User: What is the target?

Expert: It is a glycoside hydrolase family 13 N-terminal domain-containing protein from Pseudomonadota, possibly just one domain of it. The site spans a sheet with both hydrophobic and polar side chains, neighbouring loops and a helix.

User: Here is the target sequence: MIANRETGEIVLESGTVLSPRTTRSDFLRSPEGAASSMLVRNEPWCSFKFAVQAESLVLAVFFNGESIQAMHLAIVDADSAPWSHEAELRRKEANDRWLLSKGLTPGKTYAWGSVWSGYDPKGGSSSAVLSFSGGS

And the starting 79-residue minibinder: GNEEVKDFFRDLLDDLPEEDVKIEIDGDKLTITITGDLSEEEREEYFILVAFGLFQYNIIRKDIKMVELNFVDDDDDDN

Co-folded model of the target and the binder:
């Protein structure tokens, strides 16, 4: 899995490209899209979840019609460890390390959008978001 | 249980009046209905909030797999 911080492109091991230009139709035709599960729907908005097991990562991609809006991600443990606040703080650290290993800085704004990473006390979980802010 | 998942989504949407948010559960599907004259921008913001919330919920809990989100305008008597 390779990220390009200049373009916001993410290339998966299958060759699938997730980027500000990704369309819903192209995503759903990809191996990841075909294996994905819909999370939330309110047409024209929808989101789909899939895993990248080699990265220990779960992702959701968000569309408005054909247009990708954001990618939500989290590092996940394969084991059945119980929820704890400390475990979620470790997940935030893992999310941050993963982003940095891909050349993406948590909290930074780029030409293609922005990167957020955090622990959400309302949700009780840690995750990260790549927002695609409508490049030209 | 059901009350824990409803509490999660009600807290997520706590800037809306309680009477404007209806949460229903059918198995592993949750339906959220938001009532009000929301702009397209506001509807998109609530969609993103709910979608991010479900993703976060699913990191920890697996009892809800999908959310259907509905927006219902207030009745309009302009005939």
């Amino acid at each position: 899995m390779i990220a390009n911080r200049e373009t916001g492109e993410i290339v998966l091991e299958s060759g699938t490209v997730l980027s500000p230009r990704t369309t819903r139709s192209d995503f759903l035709r990809s191996p990841e899209g075909a294996a994905s599960s819909m999370l939330v729907r309110n047409e024209p908005w929808c989101s789909f979840k899939f895993a990248v097991q080699a990265e220990s990562l779960v992702l959701a991609v968000f569309f408005n019609g054909e247009s990708i809006q954001a990618m939500h991600l989290a590092i996940v443990d394969a084991d059945s460890a119980p929820w704890s606040h400390e475990a979620e703080l470790r997940r935030k650290e893992a999310n941050d390390r993963w982003l940095l290993s891909k050349g993406l800085t948590p909290g930074k704004t780029y030409a293609w959008g922005s990167v957020w990473s955090g622990y959400d006390p309302k949700g009780g979980s840690s995750s990260a978001v790549l927002s695609f802010s409508g490049g030209s | 249980g059901n009350e824990e998942v409803k509490d999660f989504f009600r807290d997520l949407l706590d800037d809306l009046p309680e009477e404007d948010v209806k949460i229903e559960i059918d198995g592993d599907k949750l339906t959220i209905t938001i009532t009000g004259d929301l702009s397209e921008e506001e509807r998109e913001e609530y969609f993103i909030l709910v979608a991010f919330g479900l993703f976060q919920y699913n990191i920890i809990r697996k009892d809800i797999k999908m959310v259907e989100l509905n927006f219902v305008d207030d009745d309009d008597d302009d005939n």

How do they meet?

Expert: The binder's second helix lies across the sheet, its third strand pairs with the target's L39 to N42 stretch, and its first helix reaches the K122 loop. All structures and binding outcomes here come from computation, not experiment. Each mutant is compared with the incumbent, the best design so far.

User: What do F8→S and M66→L do to the binder?

Expert: The mutant is predicted to bind more weakly. In the first helix, serine loses the ring's contact with target G123. In the third strand, leucine touches target L39 instead of M38. Either change could be responsible.

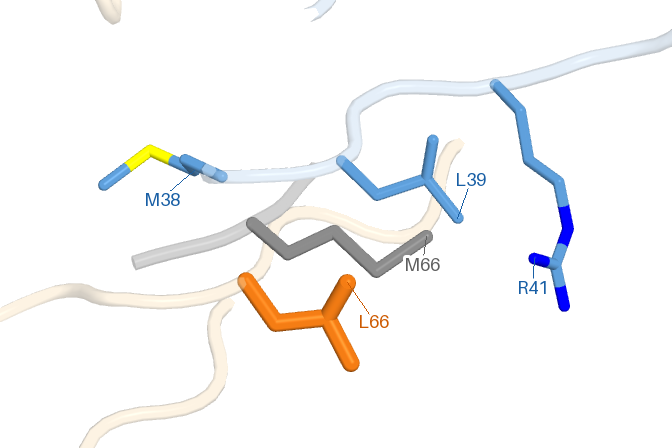
M66→L near target M38, L39 and R41, with the old side chain gray, the new one orange and target residues blue. Only one of the repeated predictions is pictured each time, with dashes for its possible hydrogen bonds; some don't hold up in repeat predictions, and the text doesn't count them.

User: And F47→I with F55→S?

Expert: This scores far below the incumbent. In the second helix, F47 covers target V40, R41, W45 and C46, while F55 nestles among L39, V58, L59, A60, H72, L73 and A74. Isoleucine keeps only W45, serine only H72, and the binder shifts. Together the rings probably anchor the helix.

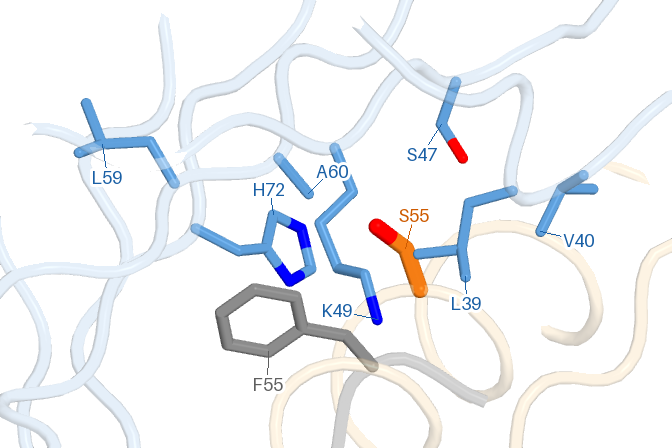
F55→S near target L39, L59, A60 and H72.

User: What about D14→Q and M66→W?

Expert: Predicted binding is about unchanged. Glutamine gives up a loop salt bridge to target K122, and tryptophan trades target M38 for L39. Neither old contact looks essential, though the effects could cancel.

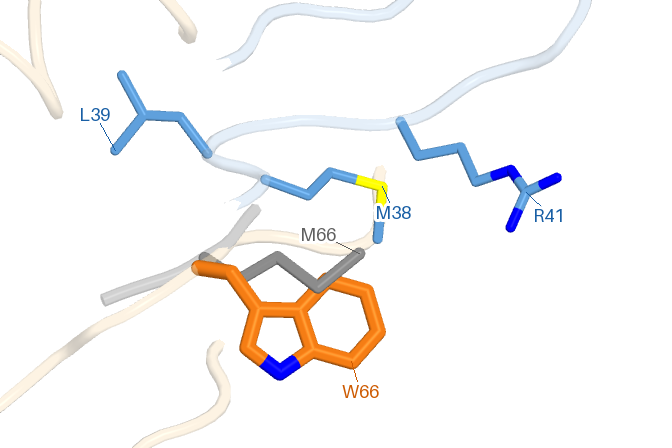
M66→W beside target M38, L39 and R41.

User: V50→I and F52→T?

Expert: The pair scores above the incumbent and replaces it. Both sit in the second helix. Isoleucine touches target V40 as valine did. Threonine keeps target H72 but loses F62 and V129, while binder I48 gains target W45. A smaller residue at 52 may let the helix settle better.

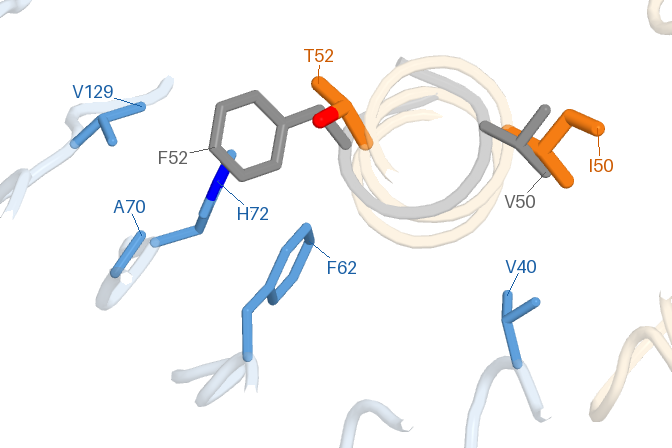
F52→T and V50→I with target V40, F62, H72 and V129.

User: Q56→S with N79→D?

Expert: Weaker binding is predicted. Q56, in the second helix, hydrogen-bonds to target D120 and touches G123; the shorter serine bonds to S125 instead. The binder's terminal residue has no lasting contact in either form, so losing glutamine's reach is the likelier cause.

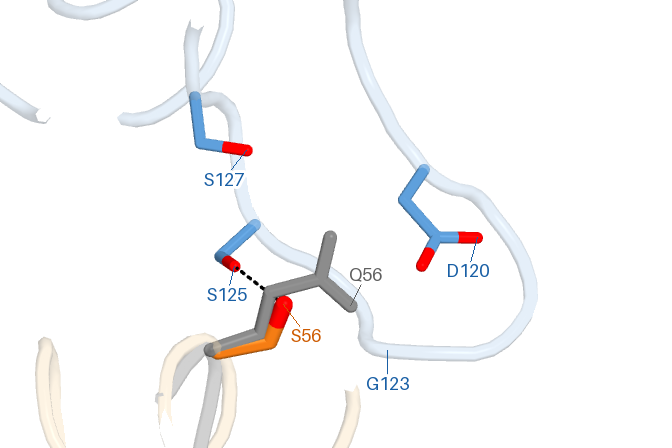
Q56→S near target D120, G123 and S125.

User: How do I48→A and L69→I fare?

Expert: They score below the incumbent. Alanine, in the second helix, loses target W45 and only grazes F62. Isoleucine, in the third strand, keeps the backbone bonds to target R41 and N42 and adds V40, which binder I50 loses. Thinner helix packing is plausible, but neither mutation is isolated.

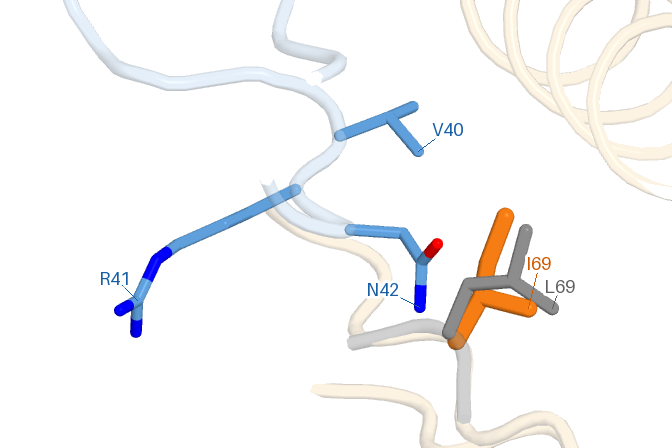
L69→I beside target V40, R41 and N42.

User: What if I50→V restores the valine?

Expert: It scores level with the incumbent, which keeps I50. Both residues touch target V40. This suggests that F52→T supplies the earlier gain.

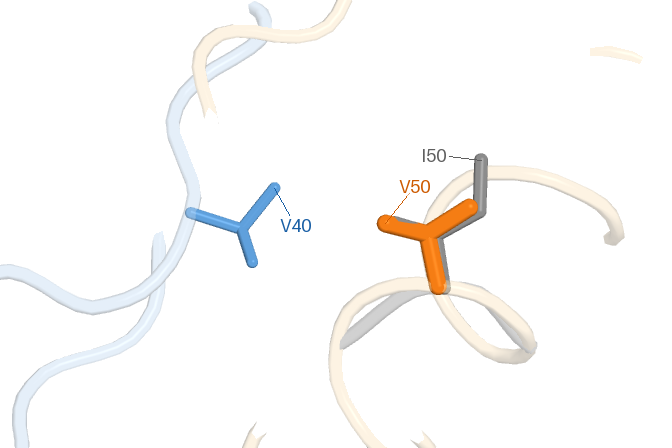
I50→V next to target V40.

User: F47→W and K62→P?

Expert: Little changes in predicted binding. Tryptophan keeps target V40, W45 and C46, exchanging R41 for S47 and F62, so this patch seems to accept either ring. Binder position 62, in a loop, stays clear of the target.

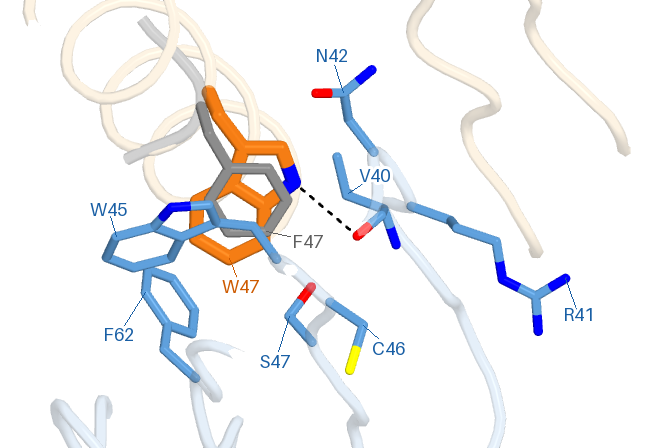
F47→W among target V40, W45, C46, S47 and F62.

User: L12→R?

Expert: This mutant is predicted to bind more weakly. L12, in the first helix, rests against target K122 and hydrogen-bonds to it through the backbone. Arginine swaps these for a salt bridge with target D120. An exposed charge pair may not repay the lost fit.

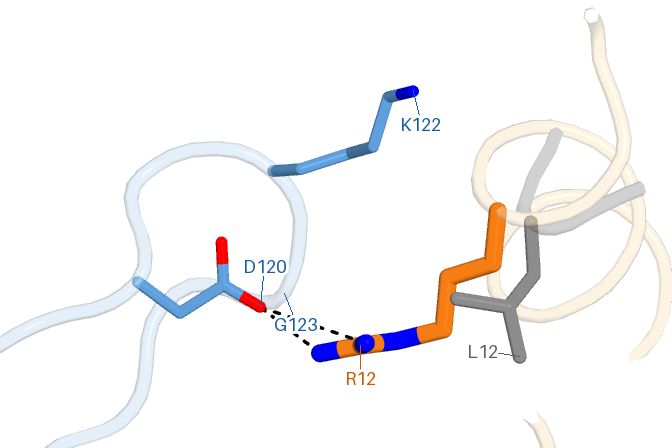
L12→R near target D120, K122 and G123.

User: I60→Y?

Expert: Tighter binding is predicted, making this the incumbent. At the far end of the second helix, isoleucine touches only target W83. Tyrosine lies against P82, W83 and E88 and hydrogen-bonds to E88 and R91. A ring tipped with a hydroxyl appears to suit this partly greasy, partly charged corner.

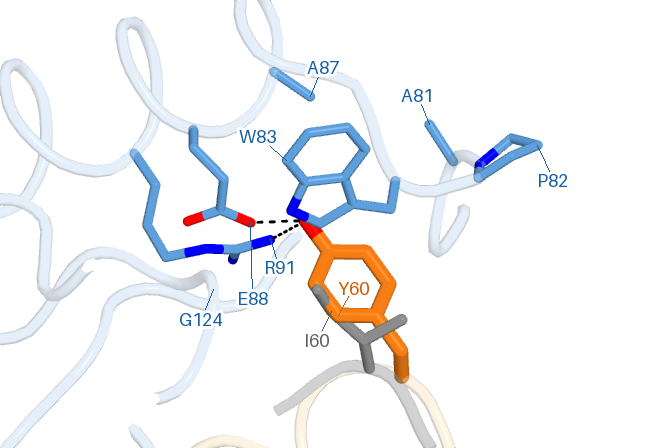
I60→Y with target P82, W83, E88 and R91.

User: E68→L?

Expert: The mutant scores about the same. The third strand loses its salt bridge to target R41, and leucine makes no lasting contact, so that bridge seems dispensable.

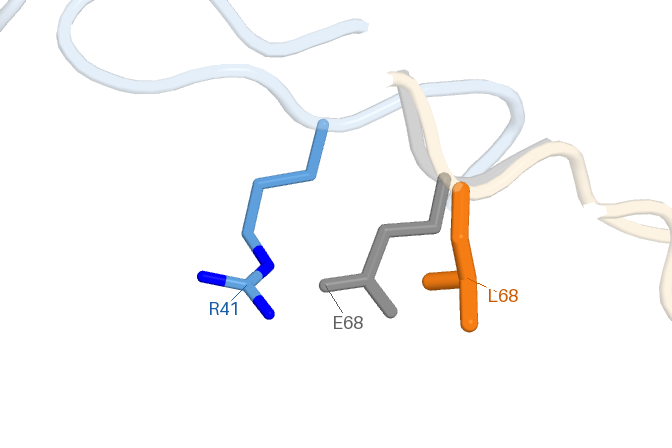
E68→L beside target R41.

User: A51→I together with E68→Y?

Expert: Predicted binding is much weaker. In the second helix, isoleucine faces target V40 and F62 just as alanine does, while tyrosine loses the R41 salt bridge. Since leucine at 68 is tolerated, crowding at 51 is the stronger suspect, though tyrosine may contribute. Binder F55 also loses target L39 and K49.

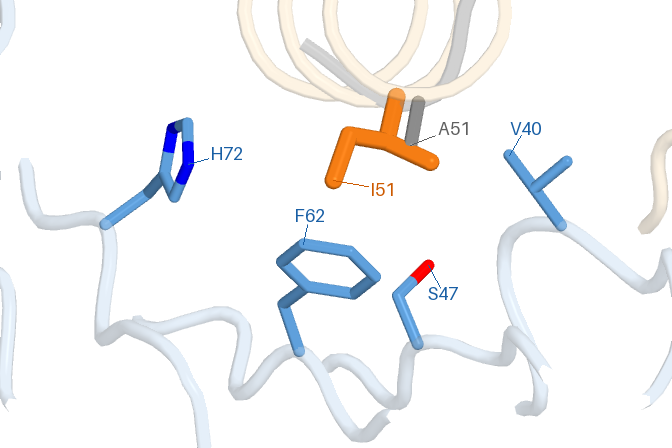
A51→I near target V40, S47, F62 and H72.

User: L69→Y?

Expert: It falls far below the incumbent. Tyrosine keeps the backbone bonds to target R41 and N42 and adds contact with V40 and R41, but binder V67 loses target V40. The ring may be too bulky here, despite touching more.

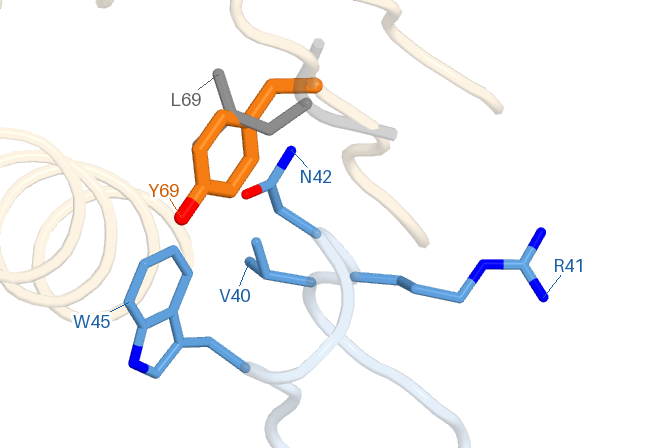
L69→Y with target V40, R41, N42 and W45.

User: T52→M and Y60→T?

Expert: The pair is predicted to bind far more weakly. Methionine touches target H72 as threonine does. At binder position 60, threonine loses the hydrogen bonds and only brushes target W83, E88 and R91. That probably hurts, although added bulk at 52 could too.

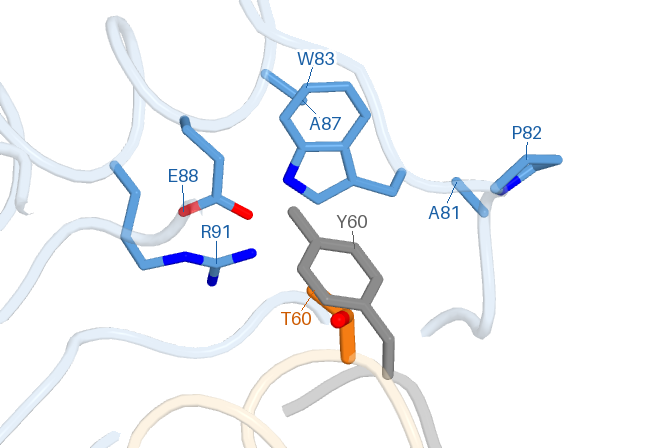
Y60→T near target P82, W83, E88 and R91.

User: F8→Y?

Expert: There is no clear change in predicted binding. Tyrosine only skims target G123, which phenylalanine rests against, so close contact there seems to matter little.

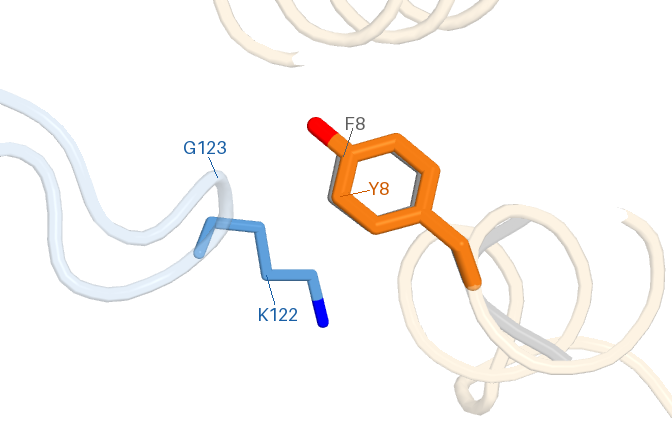
F8→Y near target K122 and G123.

User: F71→Q?

Expert: This scores above the incumbent and takes its place. In the third strand, phenylalanine merely leans on target N42, whereas glutamine hydrogen-bonds to it. An amide is probably a better partner for that polar residue. Binder E40 and R43 also gain contact with target W45.

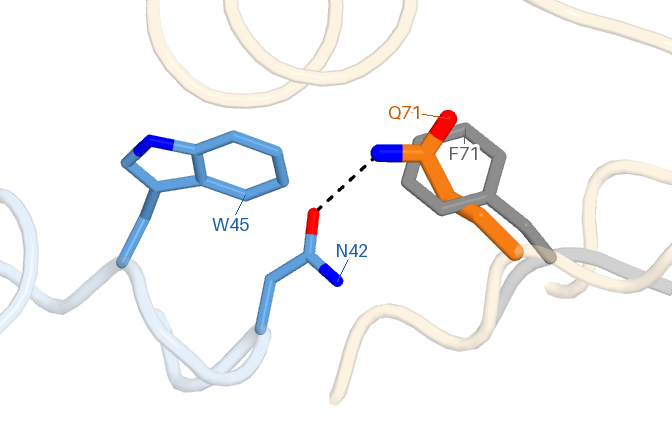
F71→Q beside target N42 and W45.

User: L69→F?

Expert: Much weaker binding is predicted. The backbone bonds to target R41 and N42 survive, but binder Q71 loses its bond to N42. Tyrosine also fares badly here, before Q71 is present, so ring bulk is the likelier shared cause.

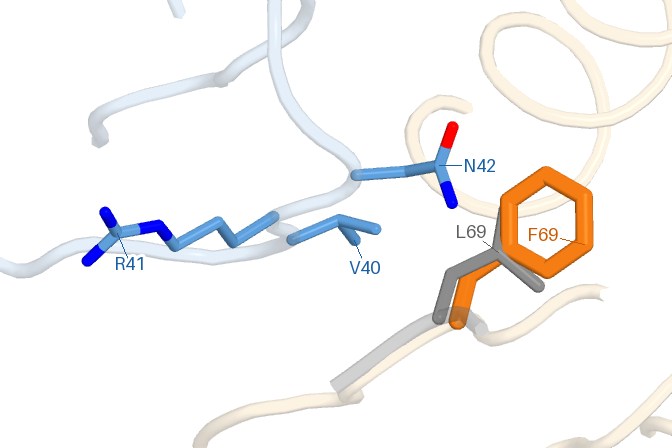
L69→F near target V40, R41 and N42.

User: Which design comes out best?

Expert: The one carrying V50→I, F52→T, I60→Y and F71→Q. It scores far above the start, and its interface is predicted with confidence.

Its sequence is: GNEEVKDFFRDLLDDLPEEDVKIEIDGDKLTITITGDLSEEEREEYFILIATGLFQYNIYRKDIKMVELNQVDDDDDDN

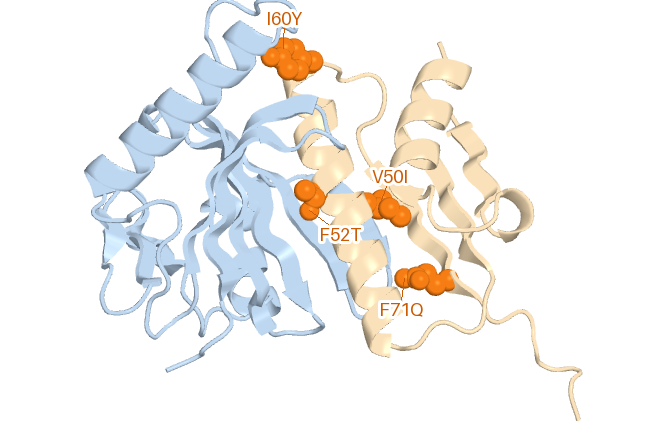
The final complex, with the target pale blue, the binder pale orange and side chains that differ from the start as orange spheres.

User: So what does this target want from a binder?

Expert: The predictions favor a helix with aromatic anchors: phenylalanine or tryptophan at binder position 47, against target V40 and W45, and phenylalanine at 55, among target L39, A60 and H72. Between them they favor threonine over phenylalanine at 52, and probably isoleucine at 48 and alanine at 51. Binder Q56 seems useful for reaching target D120, and Y60 for combining contact with target W83 and hydrogen bonds to E88 and R91.

In the paired strand, they favor keeping the backbone bonds of V67 and L69, with glutamine at 71 facing target N42. Binder L12 is preferred to arginine beside target K122, while the salt bridges from binder D14 and E68 look optional. The changes to avoid are rings at 69, shrinking both anchors together and, less certainly, bulk at 51 or a short side chain at 56 or 60.